The starting design is a 120-residue nanobody directed at a thioesterase domain-containing protein from Tsukamurella. It sits against a short stretch of strand and loop, with CDR3 also reaching a second loop. All structures and outcomes described here are model predictions, and none has been measured.

Target sequence: MTFQELVDYNASLPFNRWAGIEVLSADREEVVLRLERRDDLCQNVGGLHAALIAGVLENACGYALAMHPGAGGLVTQMDTQFLRPAQGEAFLAVGRVIKPGSKQSFSEADFFVEVDGARGPRFATARALIVPS

Starting nanobody: QVQLQESGGGLVQPGGSLRLSCAASGSTFDSNIMGWYRQTPGNQRELVATITSRGNANYADSLKGRFTISRENAENTVYLQMNSLKPEDTAIYYCKYVDWDDDDDIYSYWGQGTQVTVSS

Numbering is sequential along each chain and follows no antibody scheme. The target's Asp116 forms a salt bridge with the binder's Lys96 and hydrogen bonds with framework Tyr37 and, through its backbone, Thr50. Nearby, the binder's Ile33 rests on target Val115 and Ala118, and its Asn58 on target Gly117. In CDR3, Trp100 covers target Gly120 and Pro121, Ile106 meets the same proline, and Asp102 and Asp104 engage target Arg84. Each candidate is made from the running best and compared with it, and every swap is in the binder.

Modeling suggests that, upon swapping aspartate 104 to glycine, the binder gains affinity. The CDR3 aspartate lies against target Arg84 and Pro121 and forms a salt bridge with the arginine, whereas glycine only grazes them. The contacts therefore do not explain the gain. Possibly the salt bridge fails to repay the cost of stripping water from the aspartate, or glycine relaxes a loop crowded with negative charge. Gly104 is carried forward.

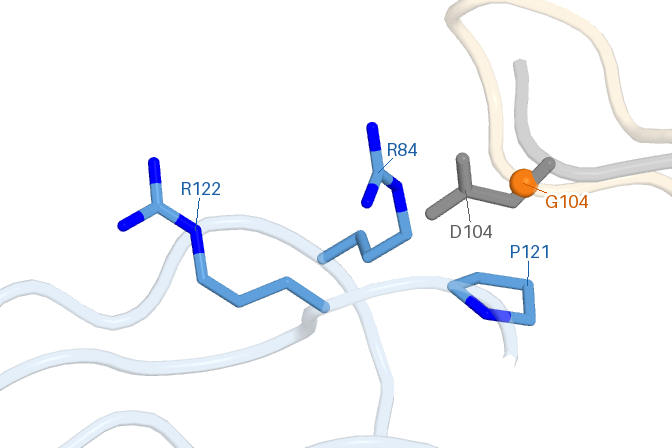
Aspartate 104 to glycine is shown beside target Arg84, Pro121 and Arg122, with the old side chain gray, the new residue orange and the target's residues blue. Dashes in these pictures mark polar contacts in a single prediction; only those that persist from model to model count as bonds in the text.

The candidate containing valine 98 to isoleucine is predicted to bind more tightly. Valine at this CDR3 position touches target Val115, and isoleucine, one carbon larger, reaches Asp116 as well. The binder's Thr52 also settles against target Arg119, and its Ile106 against target Val115. The added carbon plausibly fills spare room while keeping the branched shape. Ile98 joins the running best.

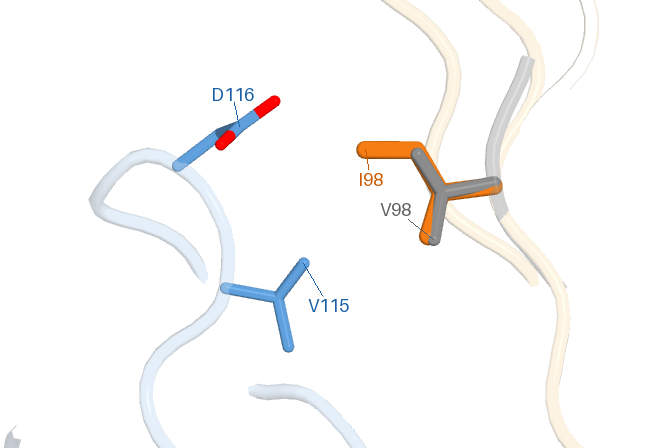
Valine 98 to isoleucine is shown with target Val115 and Asp116.

Per the model, combining serine 31 to phenylalanine, glycine 104 to aspartate and aspartate 105 to proline probably lowers affinity sharply. Positions 31 in CDR1 and 105 in CDR3 make no stable target contact before or after, and the restored Asp104 only brushes target Arg84. In CDR2, Thr50 loses its hydrogen bond to target Asp116 and Asn58 leaves target Gly117, suggesting a shifted pose. No single swap can be assigned the whole loss, and none is kept.

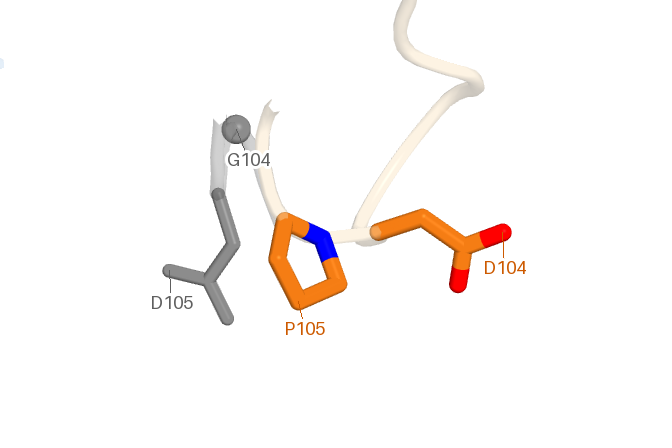
Glycine 104 to aspartate and aspartate 105 to proline are shown with the old binder overlaid on the new pose and no target residue near enough to draw.

Modeling suggests that, with isoleucine 98 to threonine, aspartate 102 to glutamate and glycine 104 to aspartate, the binder loses much of its affinity. The candidate cannot be placed reliably on the target, so its contacts are unknown. In the running best, Ile98 packs against target Val115 and Asp116, Asp102 makes a backbone hydrogen bond with target Arg84, and Gly104 hardly meets the surface. A smaller, polar threonine could weaken that packing, but the three effects cannot be separated. The running best stands.

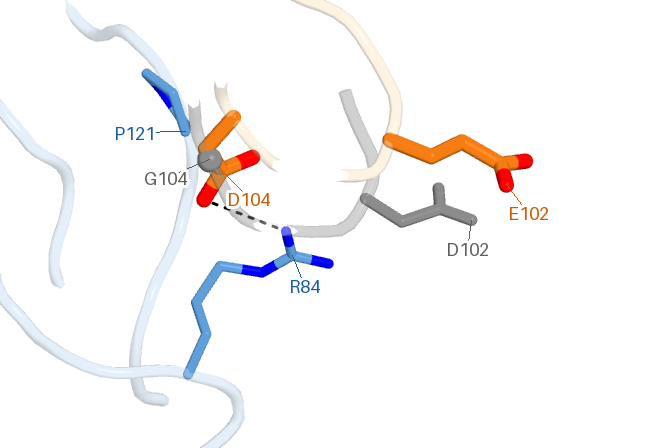
Glycine 104 to aspartate and aspartate 102 to glutamate appear with target Arg84 and Pro121.

The sequence containing isoleucine 33 to tyrosine is predicted to bind far more loosely. The CDR1 isoleucine matches the small nonpolar side chains of target Val115 and Ala118, while with tyrosine no dependable pose emerges. A long, rigid ring with a polar tip may simply not fit there. Ile33 stays.

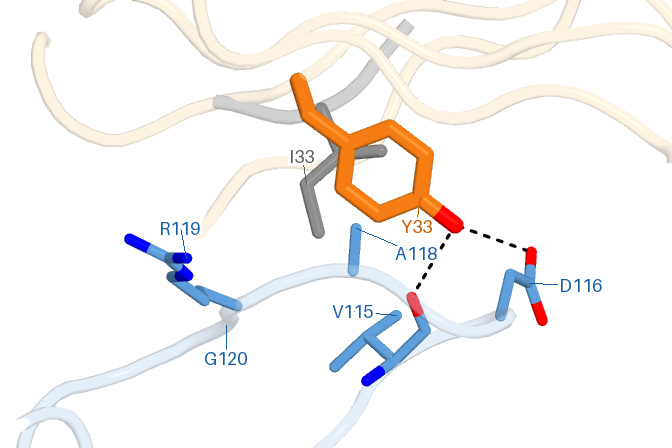
Isoleucine 33 to tyrosine is shown with target Val115, Asp116, Ala118, Arg119 and Gly120.

Per the model, glycine 104 to aspartate on its own probably lowers affinity. The aspartate regains its packing against target Arg84 and Pro121, along with the salt bridge that glycine lacks. The preference for glycine thus holds with either valine or isoleucine at position 98, and an attractive-looking charge pair need not be a net benefit. Gly104 is retained.

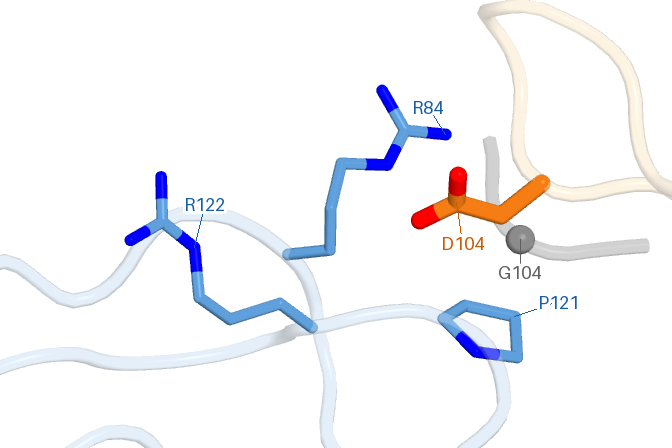
Glycine 104 to aspartate is shown beside target Arg84, Pro121 and Arg122.

Modeling suggests that, upon swapping asparagine 58 to leucine, the binder loses affinity. Both residues lie against target Gly117, but with leucine, Thr50 gives up its hydrogen bond to the target's Asp116 backbone and Thr52 parts from target Arg119. The polar amide may help seat CDR2 in a way that a similarly sized hydrocarbon cannot. The swap is dropped.

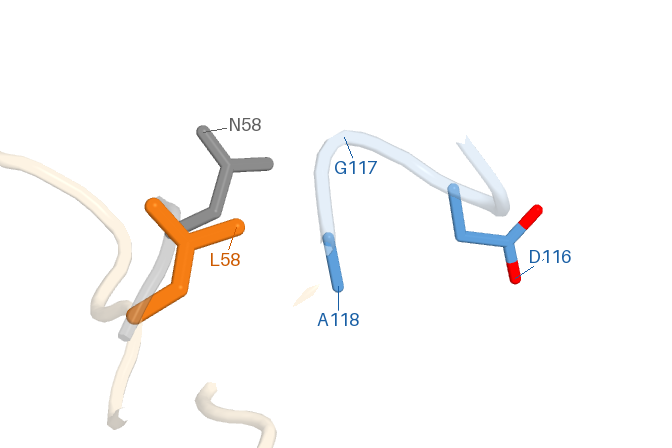
Asparagine 58 to leucine appears with target Asp116, Gly117 and Ala118.

The candidate containing tryptophan 100 to phenylalanine is expected to bind more loosely. Phenylalanine still covers target Gly120 and Pro121, though the binder's Thr52 no longer meets target Arg119. Glycine's exposed backbone and proline's ring make a good surface for an aromatic face, and the broader tryptophan presumably covers it better. Trp100 remains.

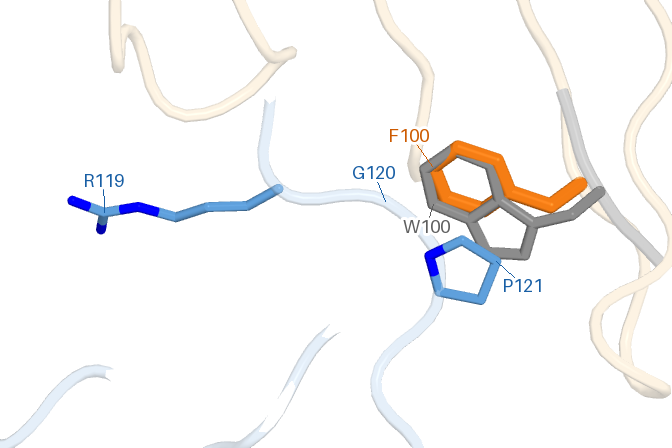
Tryptophan 100 to phenylalanine is shown with target Arg119, Gly120 and Pro121.

Per the model, aspartate 101 to phenylalanine probably leaves affinity about the same. The CDR3 aspartate only skims target Arg84, and phenylalanine finds no lasting partner. The contact between binder Thr52 and target Arg119 disappears here too, so its loss alone is unlikely to explain the preceding setbacks. The running best is unchanged.

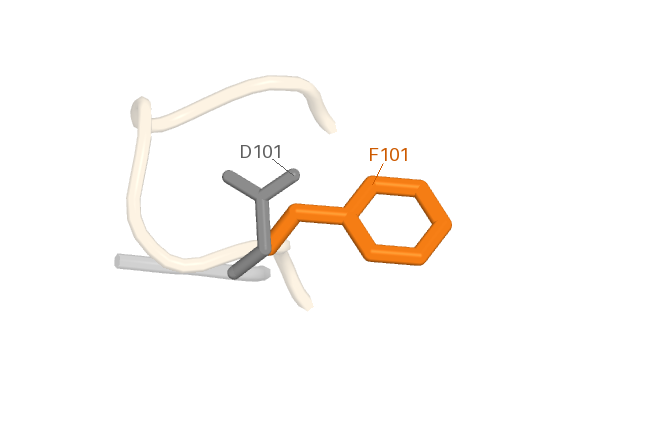
Aspartate 101 to phenylalanine is shown with no target residue close enough to draw.

Modeling suggests that, upon swapping isoleucine 106 to phenylalanine, the binder suffers a large loss of affinity. The ring touches target Val115 and Pro121 as isoleucine does, but hydrogen bonds are lost between Thr50 and target Asp116 and between Asp102 and target Arg84. The extra bulk may wedge the surfaces apart, disturbing CDR2 as well as CDR3. The swap is not kept.

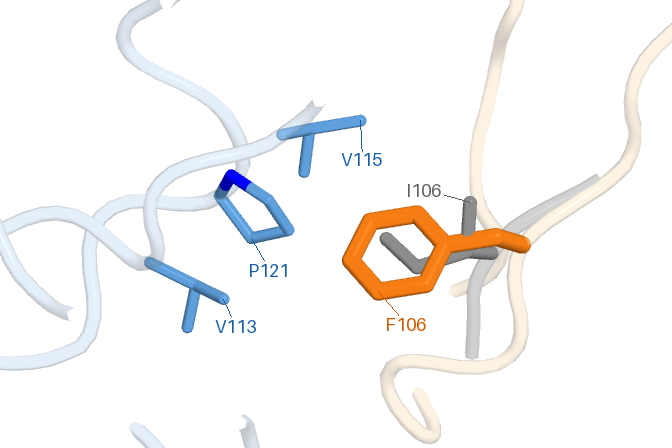
Isoleucine 106 to phenylalanine appears with target Val113, Val115 and Pro121.

The sequence containing serine 31 to glutamate, aspartate 105 to asparagine and isoleucine 106 to leucine is predicted to bind more tightly. Positions 31 and 105 still have no persistent target contact. Leucine, the same size as isoleucine but differently branched, stays on target Val115 and Pro121, while the binder's Ile98 ceases to touch target Asp116. These contacts offer no clear explanation, and no swap can be credited alone. All three enter the running best.

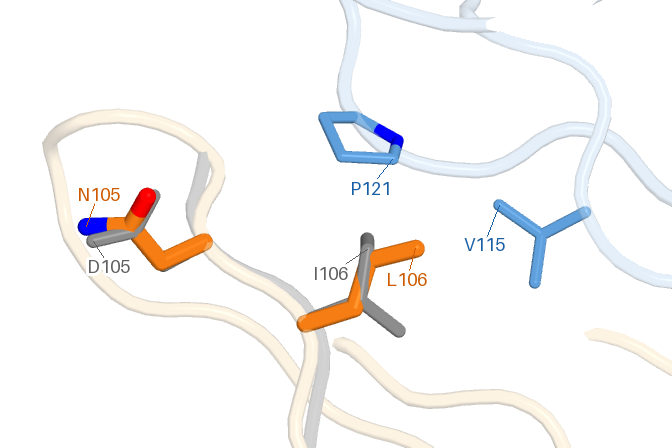
Isoleucine 106 to leucine and aspartate 105 to asparagine are shown with target Val115 and Pro121.

Per the model, threonine 28 to leucine probably has little effect on affinity. Neither residue at this CDR1 position holds a contact with the target, so the added nonpolar surface seems to have nothing to bury against. Thr28 stays.

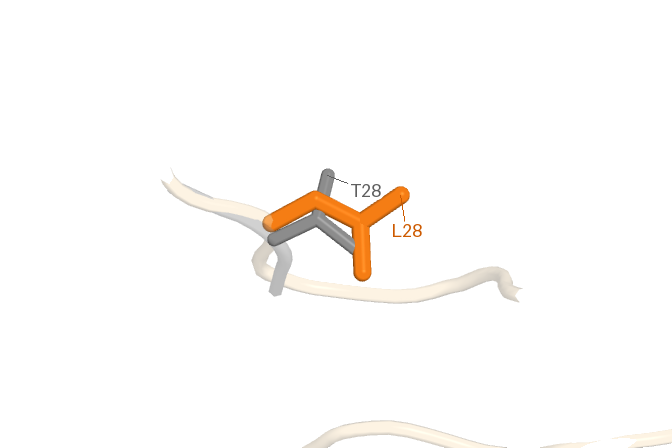
Threonine 28 to leucine is shown without target residues, none being near enough.

Modeling suggests that, with isoleucine 33 to valine, isoleucine 98 to leucine and tryptophan 100 to phenylalanine, the binder loses a great deal of affinity. Val33 keeps target Ala118 but no longer reaches Val115. Leu98 still meets target Val115, and Phe100 still covers target Gly120 and Pro121. Phe100 alone was unfavorable in an earlier background, and thinner packing around the target's valine may compound that, although the shares are unresolved. The candidate is set aside.

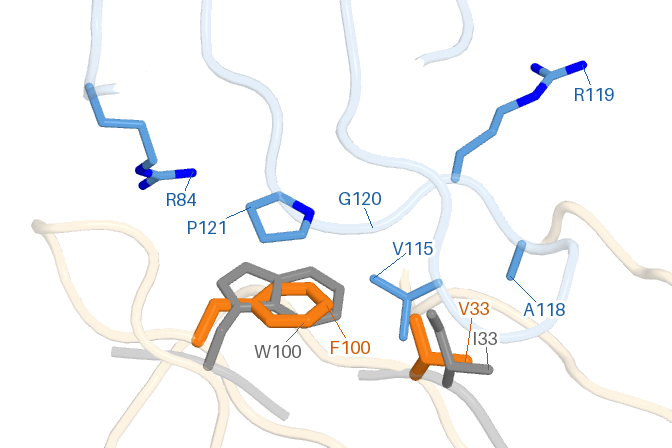
Tryptophan 100 to phenylalanine and isoleucine 33 to valine appear with target Arg84, Val115 and Ala118 through Pro121.

The candidate containing tyrosine 107 to phenylalanine is computed to bind about as tightly as the running best. Neither ring engages the target consistently, so the hydroxyl at this CDR3 position appears dispensable. The swap is not adopted.

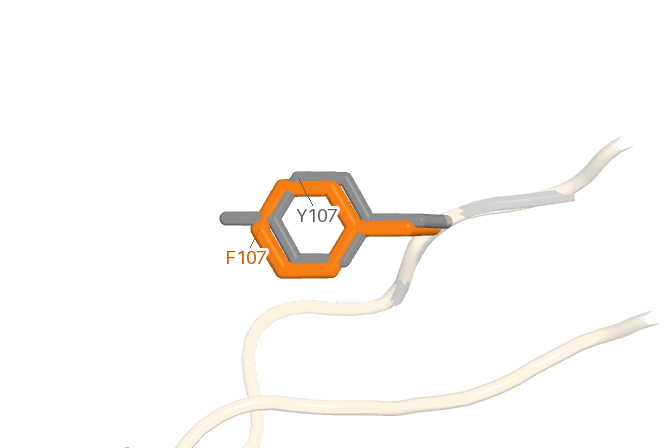
Tyrosine 107 to phenylalanine is shown with no target residue within drawing distance.

Per the model, threonine 50 to tryptophan probably lowers affinity. Tryptophan preserves a hydrogen bond to the target's Asp116 backbone and adds packing on its Gly117 and Ala118, while binder Thr52 loses target Arg119. The new contacts bring no net benefit, perhaps because so large a ring crowds CDR2 against the target's loop. Thr50 is retained.

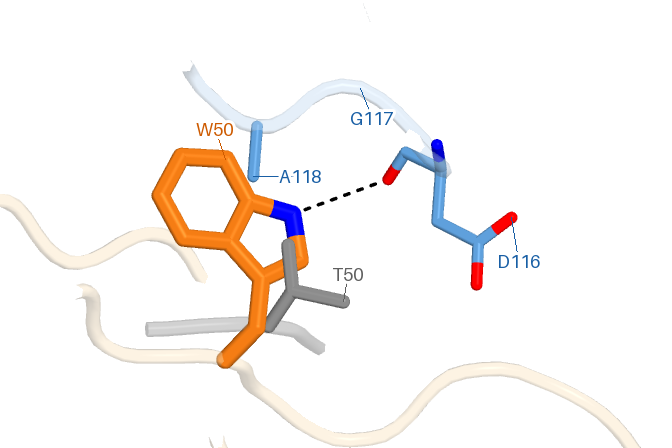
Threonine 50 to tryptophan is shown with target Asp116, Gly117 and Ala118.

The overall best design carries Glu31, Ile98, Gly104, Asn105 and Leu106, and is predicted to bind far better than the start. Its interface is modeled with confidence and includes binder Thr52 and Asn56 resting on target Arg119.

Final nanobody: QVQLQESGGGLVQPGGSLRLSCAASGSTFDENIMGWYRQTPGNQRELVATITSRGNANYADSLKGRFTISRENAENTVYLQMNSLKPEDTAIYYCKYIDWDDDGNLYSYWGQGTQVTVSS

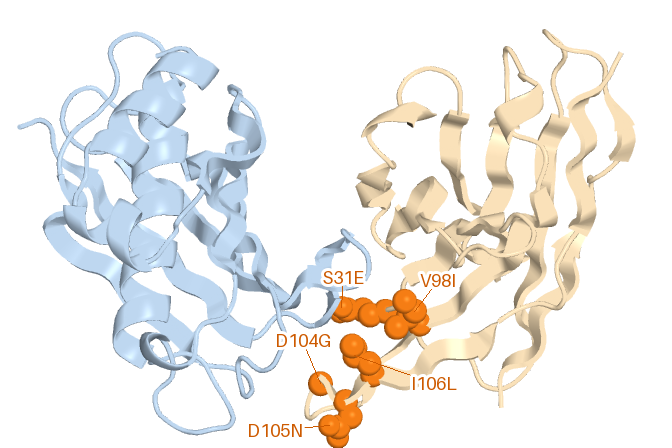
The whole final complex is shown with the target pale blue, the binder pale orange and the side chains that differ from the start as orange spheres.

The predictions favor a binder that surrounds the target's Val115 with medium-sized aliphatic side chains, namely isoleucine at 33 and 98 and leucine, or possibly isoleucine, at 106. They also favor a broad tryptophan at 100 over the target's Gly120 and Pro121, and small polar residues, Thr50 and Asn58, along its Asp116 and Gly117. Binder Tyr37 and Lys96 supply a hydrogen bond and a countercharge to that aspartate, although neither is varied here. Near target Arg84, the preferred arrangement keeps the backbone hydrogen bond of Asp102 and places glycine at 104, even at the price of a salt bridge. The predictions argue against aromatic bulk at 33, 50 or 106, a smaller ring at 100 and leucine at 58, while more hydrophobic side chains at the peripheral positions 28, 101 and 107 offer no evident gain.